Sequence variants of a minibinder against a universal stress protein

The target is a universal stress protein from Pseudomonadota: MYSNILVALDGSDTSSRALDAALTLASDTHARLTPVYVVDFLVPAYDMYGYDPSILIDAFREEGLRVTADAATRMKARDVAGTPQIANVAPAGEDVAQRIVGLAGEIDADLIVLGTHGRRGFRRLVLGSVAERVLRHATCPVLMIPARCAAGASAASTEKEPS

The starting design is a minibinder of 85 residues: DDSDLYWRVYIPYKDGKIVIYLIRLGEDKVLQVKFSVKMSLTEMLEKAEELAEEAKKDPEKLKAYVFDEEPEEDDEVVDVFWRLN

A model of the two together, with the target as the first chain:
């Protein structure tokens, strides 16, 4: 039986569905749940885009606070123990998968929950690069929760623009 | 590296269906287990862990569950992945 679950969040509808599944599972099994908001945006030099990168970093920090506060509220409503966290990926050397696996090791997670852009049916799921890299290094199983098919969630997660 | 399919197995299970893929991901062997959403997540994970333990010992025993019927393509499913090595 799983006792310590990590779920990765990025503010998308896909990750919100992963959180729902993780909450249900943690409630049913009395597991501790650690939601982690993972900042997956690499901030390029500001003179390339004509704006201050600290403004964009602040925007992601504010979204992380909102997402983790929502997760904490939902955990409290279901009597699920744990503390949501915010994690940044450093541009120079760390990727999202490394951050997820690192945190899973730090908390001794026995299950990692990810959202995915999946398809209905029993055909083999094609892994994205983050999920593939998590699988190569994780020491515990990885549960993949599909979004509702495709059209809305994928577009929403890819269209965040700093302008 | 690309994933390759070693084999695929269908298992009728309770009110749903289980499809298991044994795939290669680089140098790793990965078990992917798909469950119909008609099962609870707790039941899915308990069964998937059982199958992963069997696969770690002897993946050829999972082939004993092979049926010729293909599952319906319109079911909603969830996936659990185990790295076996």

In the starting complex, the binder's fourth strand runs alongside a target strand, with backbone hydrogen bonds from binder D79 to target M144 and from binder F81 to target V142. The F81 side chain lies against target L125, L135 and M144, while binder W82 meets target P141 and binder R83 reaches target R136 and A138. From the binder's first helix, L41 touches target A21, and L45 touches target Y2, L25 and L111. The binder's own L25, on its second strand, rests against target E132 and R136.

All structures here are computed, and every binding outcome is inferred from them rather than measured. Each step alters the parent sequence, meaning the best design so far.

1. Is replacing W with N at position 82 worth keeping for binding? Prediction: No, modelled binding declines sharply. In the parent sequence, W82 on the fourth strand lies against target P141, whereas the N variant cannot be placed on the target with any confidence. A small polar amide probably cannot cover proline as an aromatic ring does, and it is also less suited to a strand. W stays.

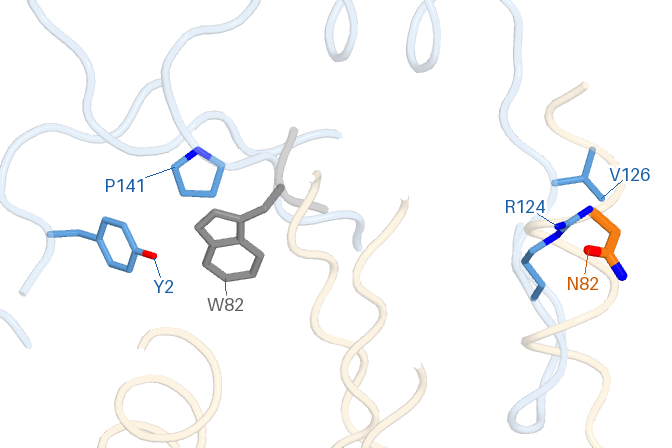
W to N at position 82, with the variant laid onto the parent's pose, the old side chain in gray, the new one in orange, and target Y2, R124, V126 and P141 in blue. These views use one predicted model apiece and draw its polar contacts as dashes; only those that persist from model to model count as bonds in the text.

2. Does V to L at position 78 damage the interface? Prediction: No, binding likely holds. V78, on the fourth strand, only grazes target M144, I145 and P146, while L settles against target L143. One aliphatic side chain seems to serve about as well as the other, and the parent sequence keeps V.

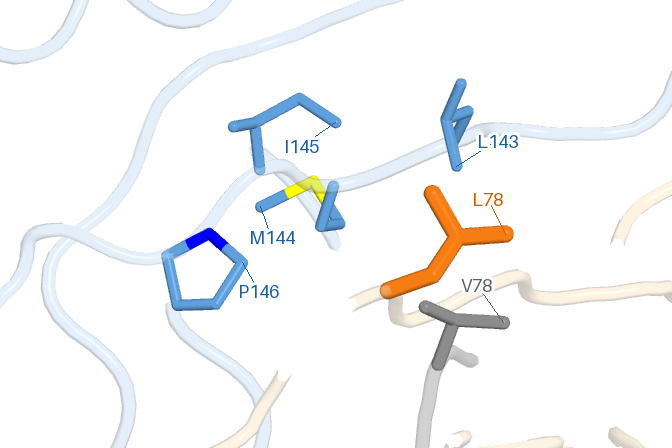
V to L at position 78, with target L143, M144, I145 and P146.

3. Do D to E at position 74 and V to Y at position 77 together make a better or a worse binder? Prediction: A better binder. Both positions lie in a binder loop. D74 brushes target R120, while E74 has no lasting contact, and position 77 touches target P146 only lightly as either V or Y. Elsewhere, binder L25 gains contact with target L135. These small changes do not clearly explain the gain, and neither replacement can be credited alone. Both enter the parent sequence.

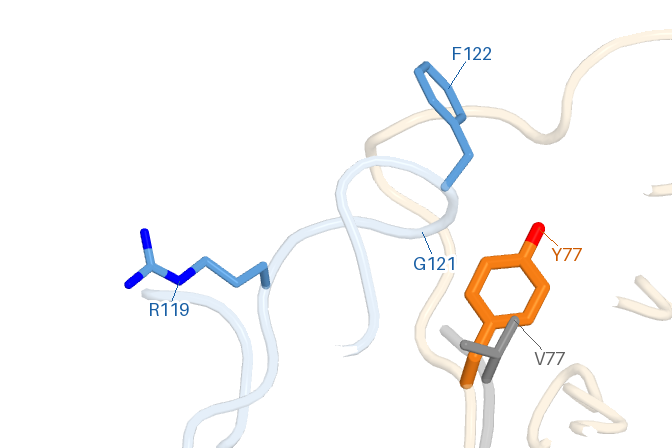
V to Y at position 77, with target R119, G121 and F122.

4. Tighter or looser binding after W to F at position 82? Prediction: Tighter. F rests on target P141 just as W does, and E49 on the binder's first helix now lies against target Y2 and forms a hydrogen bond with it. The smaller ring may keep the proline covered while letting the helix approach Y2, though the contacts do not establish that this causes the gain. F82 is carried forward.

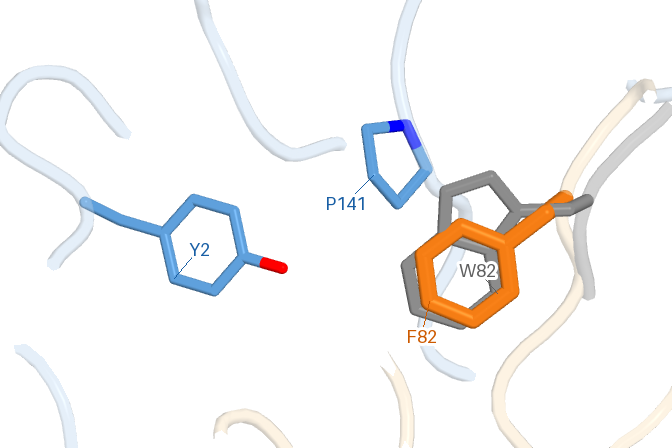
W to F at position 82, with target Y2 and P141.

5. Is V to E at position 80 a reason to worry about binding? Prediction: Yes, binding is expected to worsen greatly. V80 makes only glancing contact with target V142 and L143, yet with E no reliable arrangement of the complex emerges. Position 80 sits between the binder residues that pair with the target's backbone, so trading a strand-favoring hydrophobic residue for a charged one may upset that pairing or the binder's own fold. V stays.

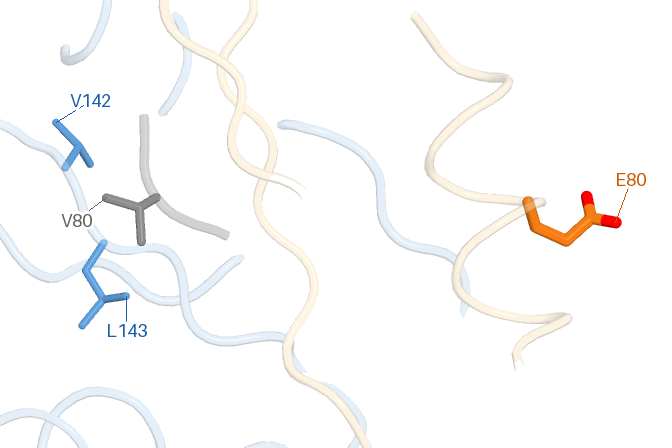
V to E at position 80, with the variant laid onto the parent's pose beside target V142 and L143.

6. Would E to L at position 46 be worth adopting? Prediction: No, computed binding declines with it. This position on the first helix touches target M1 as either E or L, but the binder shifts on the target, and binder Y21 comes against target R124. The new placement may be less favorable overall, although the local contacts do not show why. The parent sequence keeps E.

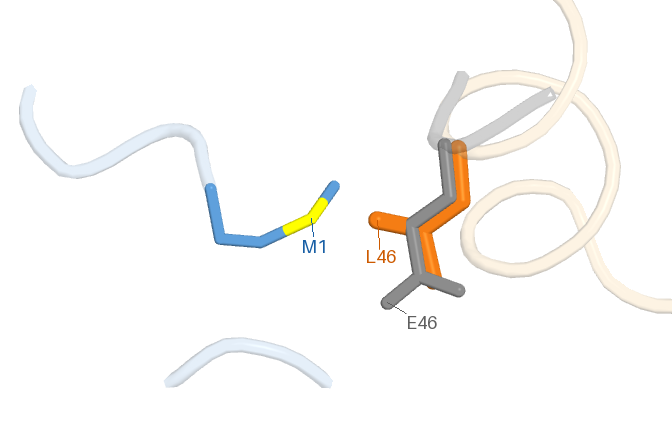
E to L at position 46, with target M1.

7. Does K to R at position 34 harm the interface? Prediction: No, it likely benefits binding. K34, on the third strand, has no persistent contact with the target, whereas R just reaches target F122 and L125. A salt bridge also appears between binder D75 and target R120. Arginine's broad, flat end may suit the edge of this hydrophobic target loop, but the contact is faint and the benefit could be indirect. R34 joins the parent sequence.

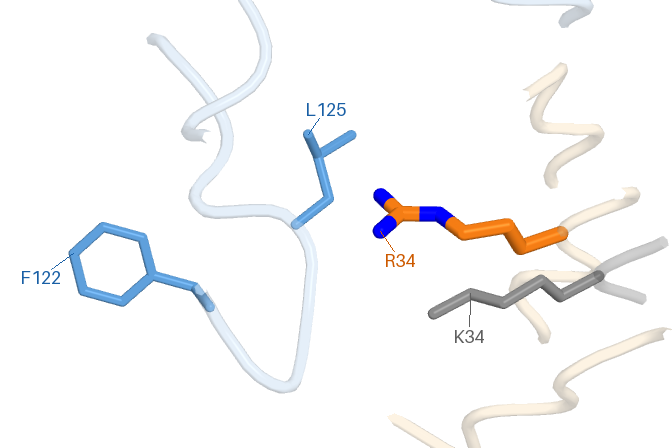
K to R at position 34, with target F122 and L125.

8. Is the binder better or worse with E to Q at position 73? Prediction: Neither; it stays comparable. Loop residue E73 lies against target G121. The neutral Q gives up that contact, and the salt bridge from binder D75 to target R120 disappears too. Neither interaction therefore seems essential, which also cautions against crediting that bridge for the gain in step 7. E stays.

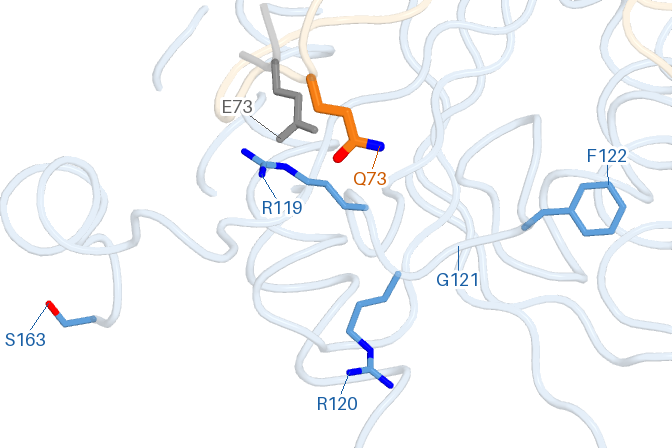
E to Q at position 73, with target R119, R120, G121, F122 and S163.

9. Does binding tighten or loosen after F to W at position 82? Prediction: Neither, really. W still covers target P141, while binder E49 loses its hydrogen bond and other contact with target Y2. This reverses step 4 without a matching penalty, now in a sequence carrying R34. The advantage of F may thus depend on context, and the firmer lesson is that either aromatic ring fares much better than N. The parent sequence keeps F.

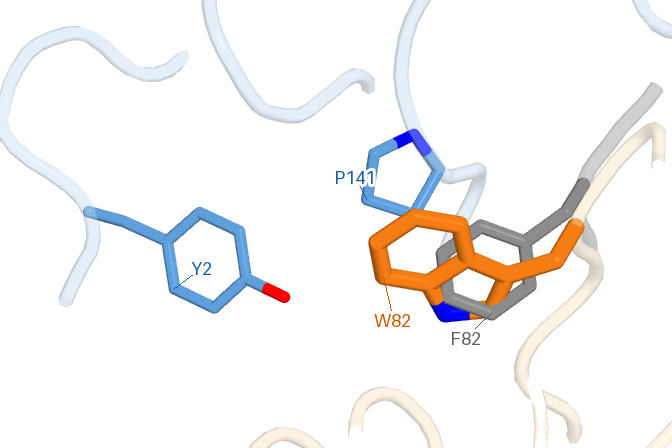
F to W at position 82, with target Y2 and P141.

10. Should D to R at position 1 raise concern about binding? Prediction: No, it seems to leave binding alone. The binder's first residue makes no sustained contact with the target in either form, which probably explains why reversing its charge matters so little. The replacement is not carried forward.

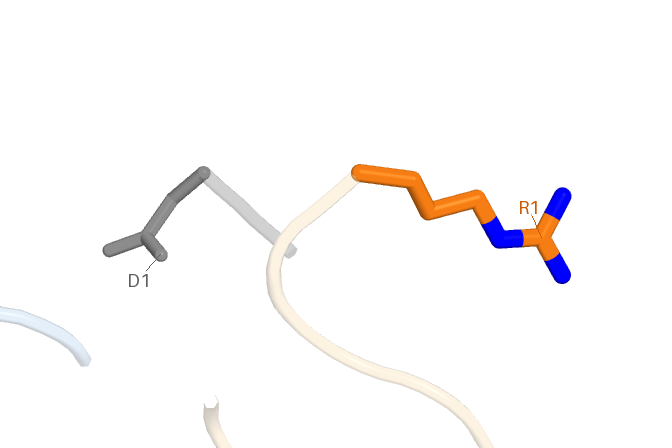
D to R at position 1, with the parent laid onto the new pose and no target residue near enough to draw.

11. Are E to I at position 49 and R to D at position 83 worth keeping as a pair? Prediction: No, modelled binding falls steeply. I49 cannot make the side-chain hydrogen bond of E49 and only skims target Y2. R83 lies along target R136 and donates a hydrogen bond to the backbone of target A138, whereas D83 scarcely reaches target L135, R136 and A138. Binder L25 also stops resting on target R136. A short acidic side chain is plausibly a poor partner for backbone carbonyls, but this step cannot divide the loss between the replacements. Neither is kept.

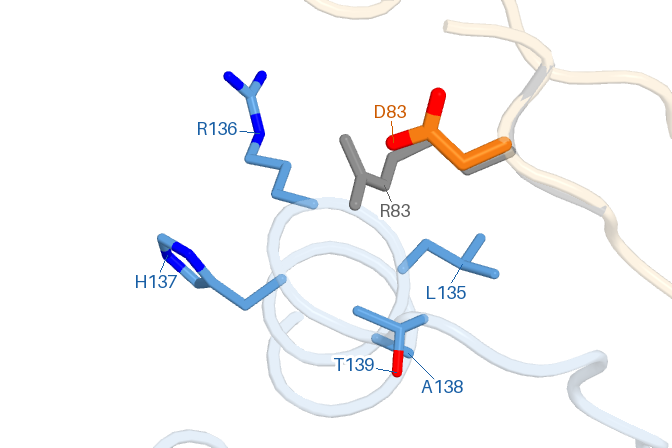
R to D at position 83, with target L135, R136, H137, A138 and T139.

12. Does the interface suffer from R to K at position 83? Prediction: No, binding likely holds. K retains the contact with target R136 and forms hydrogen bonds to the backbone of target L135, R136 and A138. These residues lie at the end of a target helix, where exposed carbonyls probably welcome either long, positively charged donor. With no clear gain, the parent sequence keeps R.

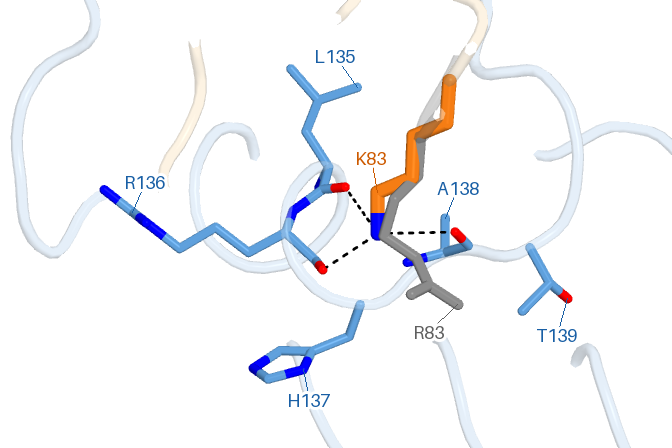
R to K at position 83, with target L135, R136, H137, A138 and T139.

13. Does E to K at position 49 give a better or a worse binder? Prediction: Neither; the two are comparable. E49 sits against target Y2 and forms a hydrogen bond with it, while K merely brushes it. As in step 9, that bond appears dispensable. This points toward D83 as the likelier source of the loss in step 11, although I49 is not tested alone. E stays.

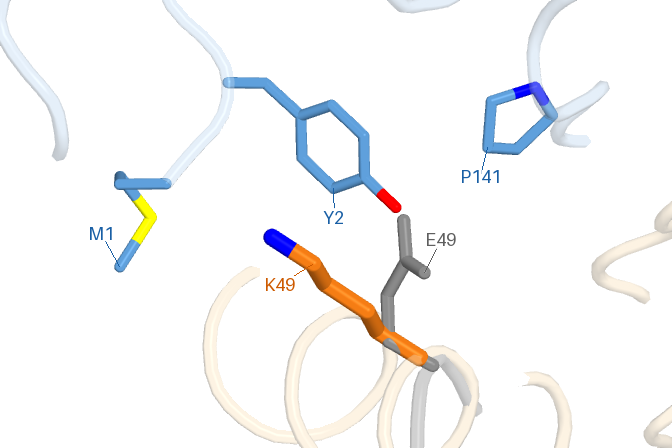
E to K at position 49, with target M1, Y2 and P141.

14. Tighter or looser binding after L to K at binder position 25? Prediction: Much looser. Binder L25 nestles against target E132 and R136, and its backbone forms a hydrogen bond to R136. K keeps only the E132 contact. Also lost are the salt bridge from binder D75 to target R120 and the hydrogen bond from binder R83 to target A138. Leucine probably fits against the nonpolar stems of the charged target side chains, while lysine brings a like charge close to R136. L stays.

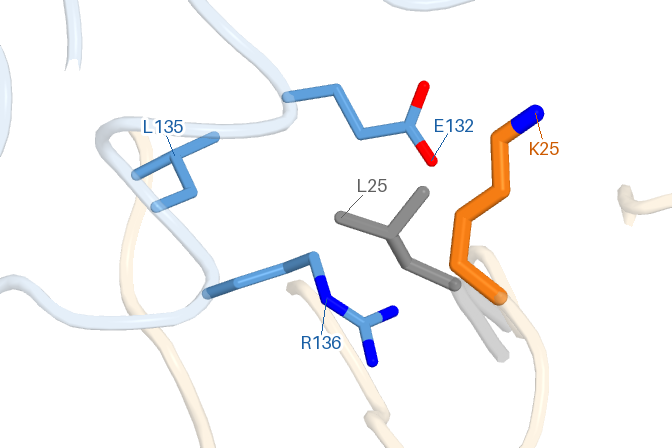
L to K at binder position 25, with target E132, L135 and R136.

15. Are L to Y at position 45 and E to W at position 70 cause for concern? Prediction: Yes, binding is expected to be far weaker. L45 contacts target Y2, L25 and L111, and Y45 loses Y2. Loop position 70 has no steady partner on the target as either E or W. The binder shifts, and its T42 gains a hydrogen bond to target D28, but binder E49 loses its hydrogen bond to target Y2, D75 its salt bridge to target R120, and R83 its close fit against target R136. Tyrosine may be too bulky for this patch, though an effect of W70 cannot be excluded. Neither replacement is kept.

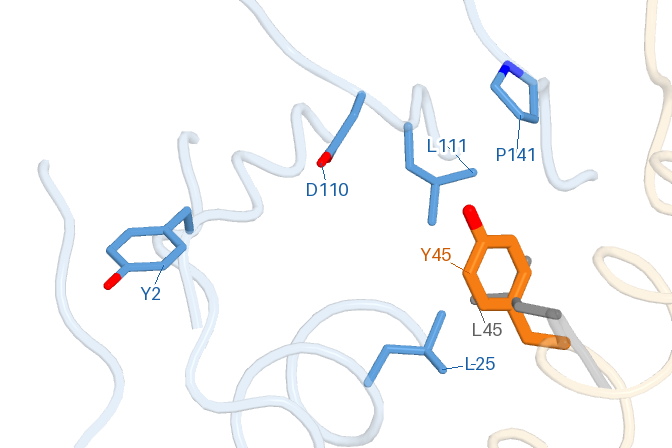
L to Y at position 45, with target Y2, L25, D110, L111 and P141.

The best design overall is the parent sequence formed in step 7, which differs from the start by R34, E74, Y77 and F82. It is predicted to bind far better than the starting design, and its interface is modelled with confidence.

Its sequence is: DDSDLYWRVYIPYKDGKIVIYLIRLGEDKVLQVRFSVKMSLTEMLEKAEELAEEAKKDPEKLKAYVFDEEPEEEDEYVDVFFRLN

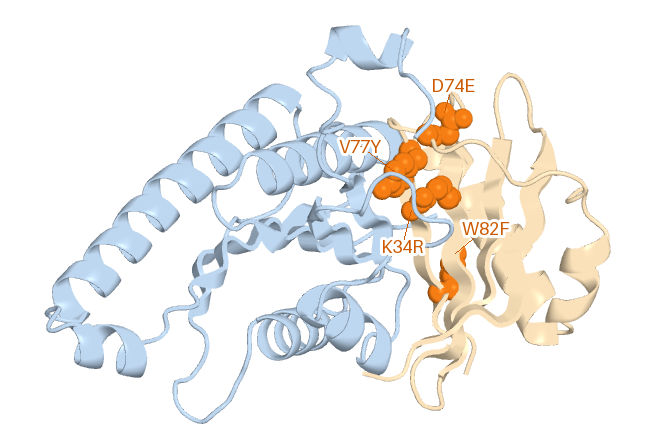
The whole final complex, with the target in pale blue, the binder in pale orange and the side chains that differ from the start as orange spheres.

For this target, the predictions favor a binder strand that pairs through positions 79 and 81 with the backbone of target M144 and V142. In the final design, binder F81 also lies against target L127, L135 and M144, though no step varies it. Around it, the favored side chains are valine at 80, an aromatic ring at 82 over target P141, and R or K at 83 to reach the backbone near target A138. Leucine is favored at binder 25, against target E132 and R136, and probably at binder 45, against target Y2, L25 and L111. At the margins, R34 and the pairing of E74 with Y77 improve computed binding for less certain reasons, while the single replacements tried at 1, 49, 73 and 78 make little difference.

The predictions argue against N at 82, E at 80, K at 25 and L at 46. On the weaker evidence of paired replacements, they also disfavor a short acid at 83 and a bulky ring at 45.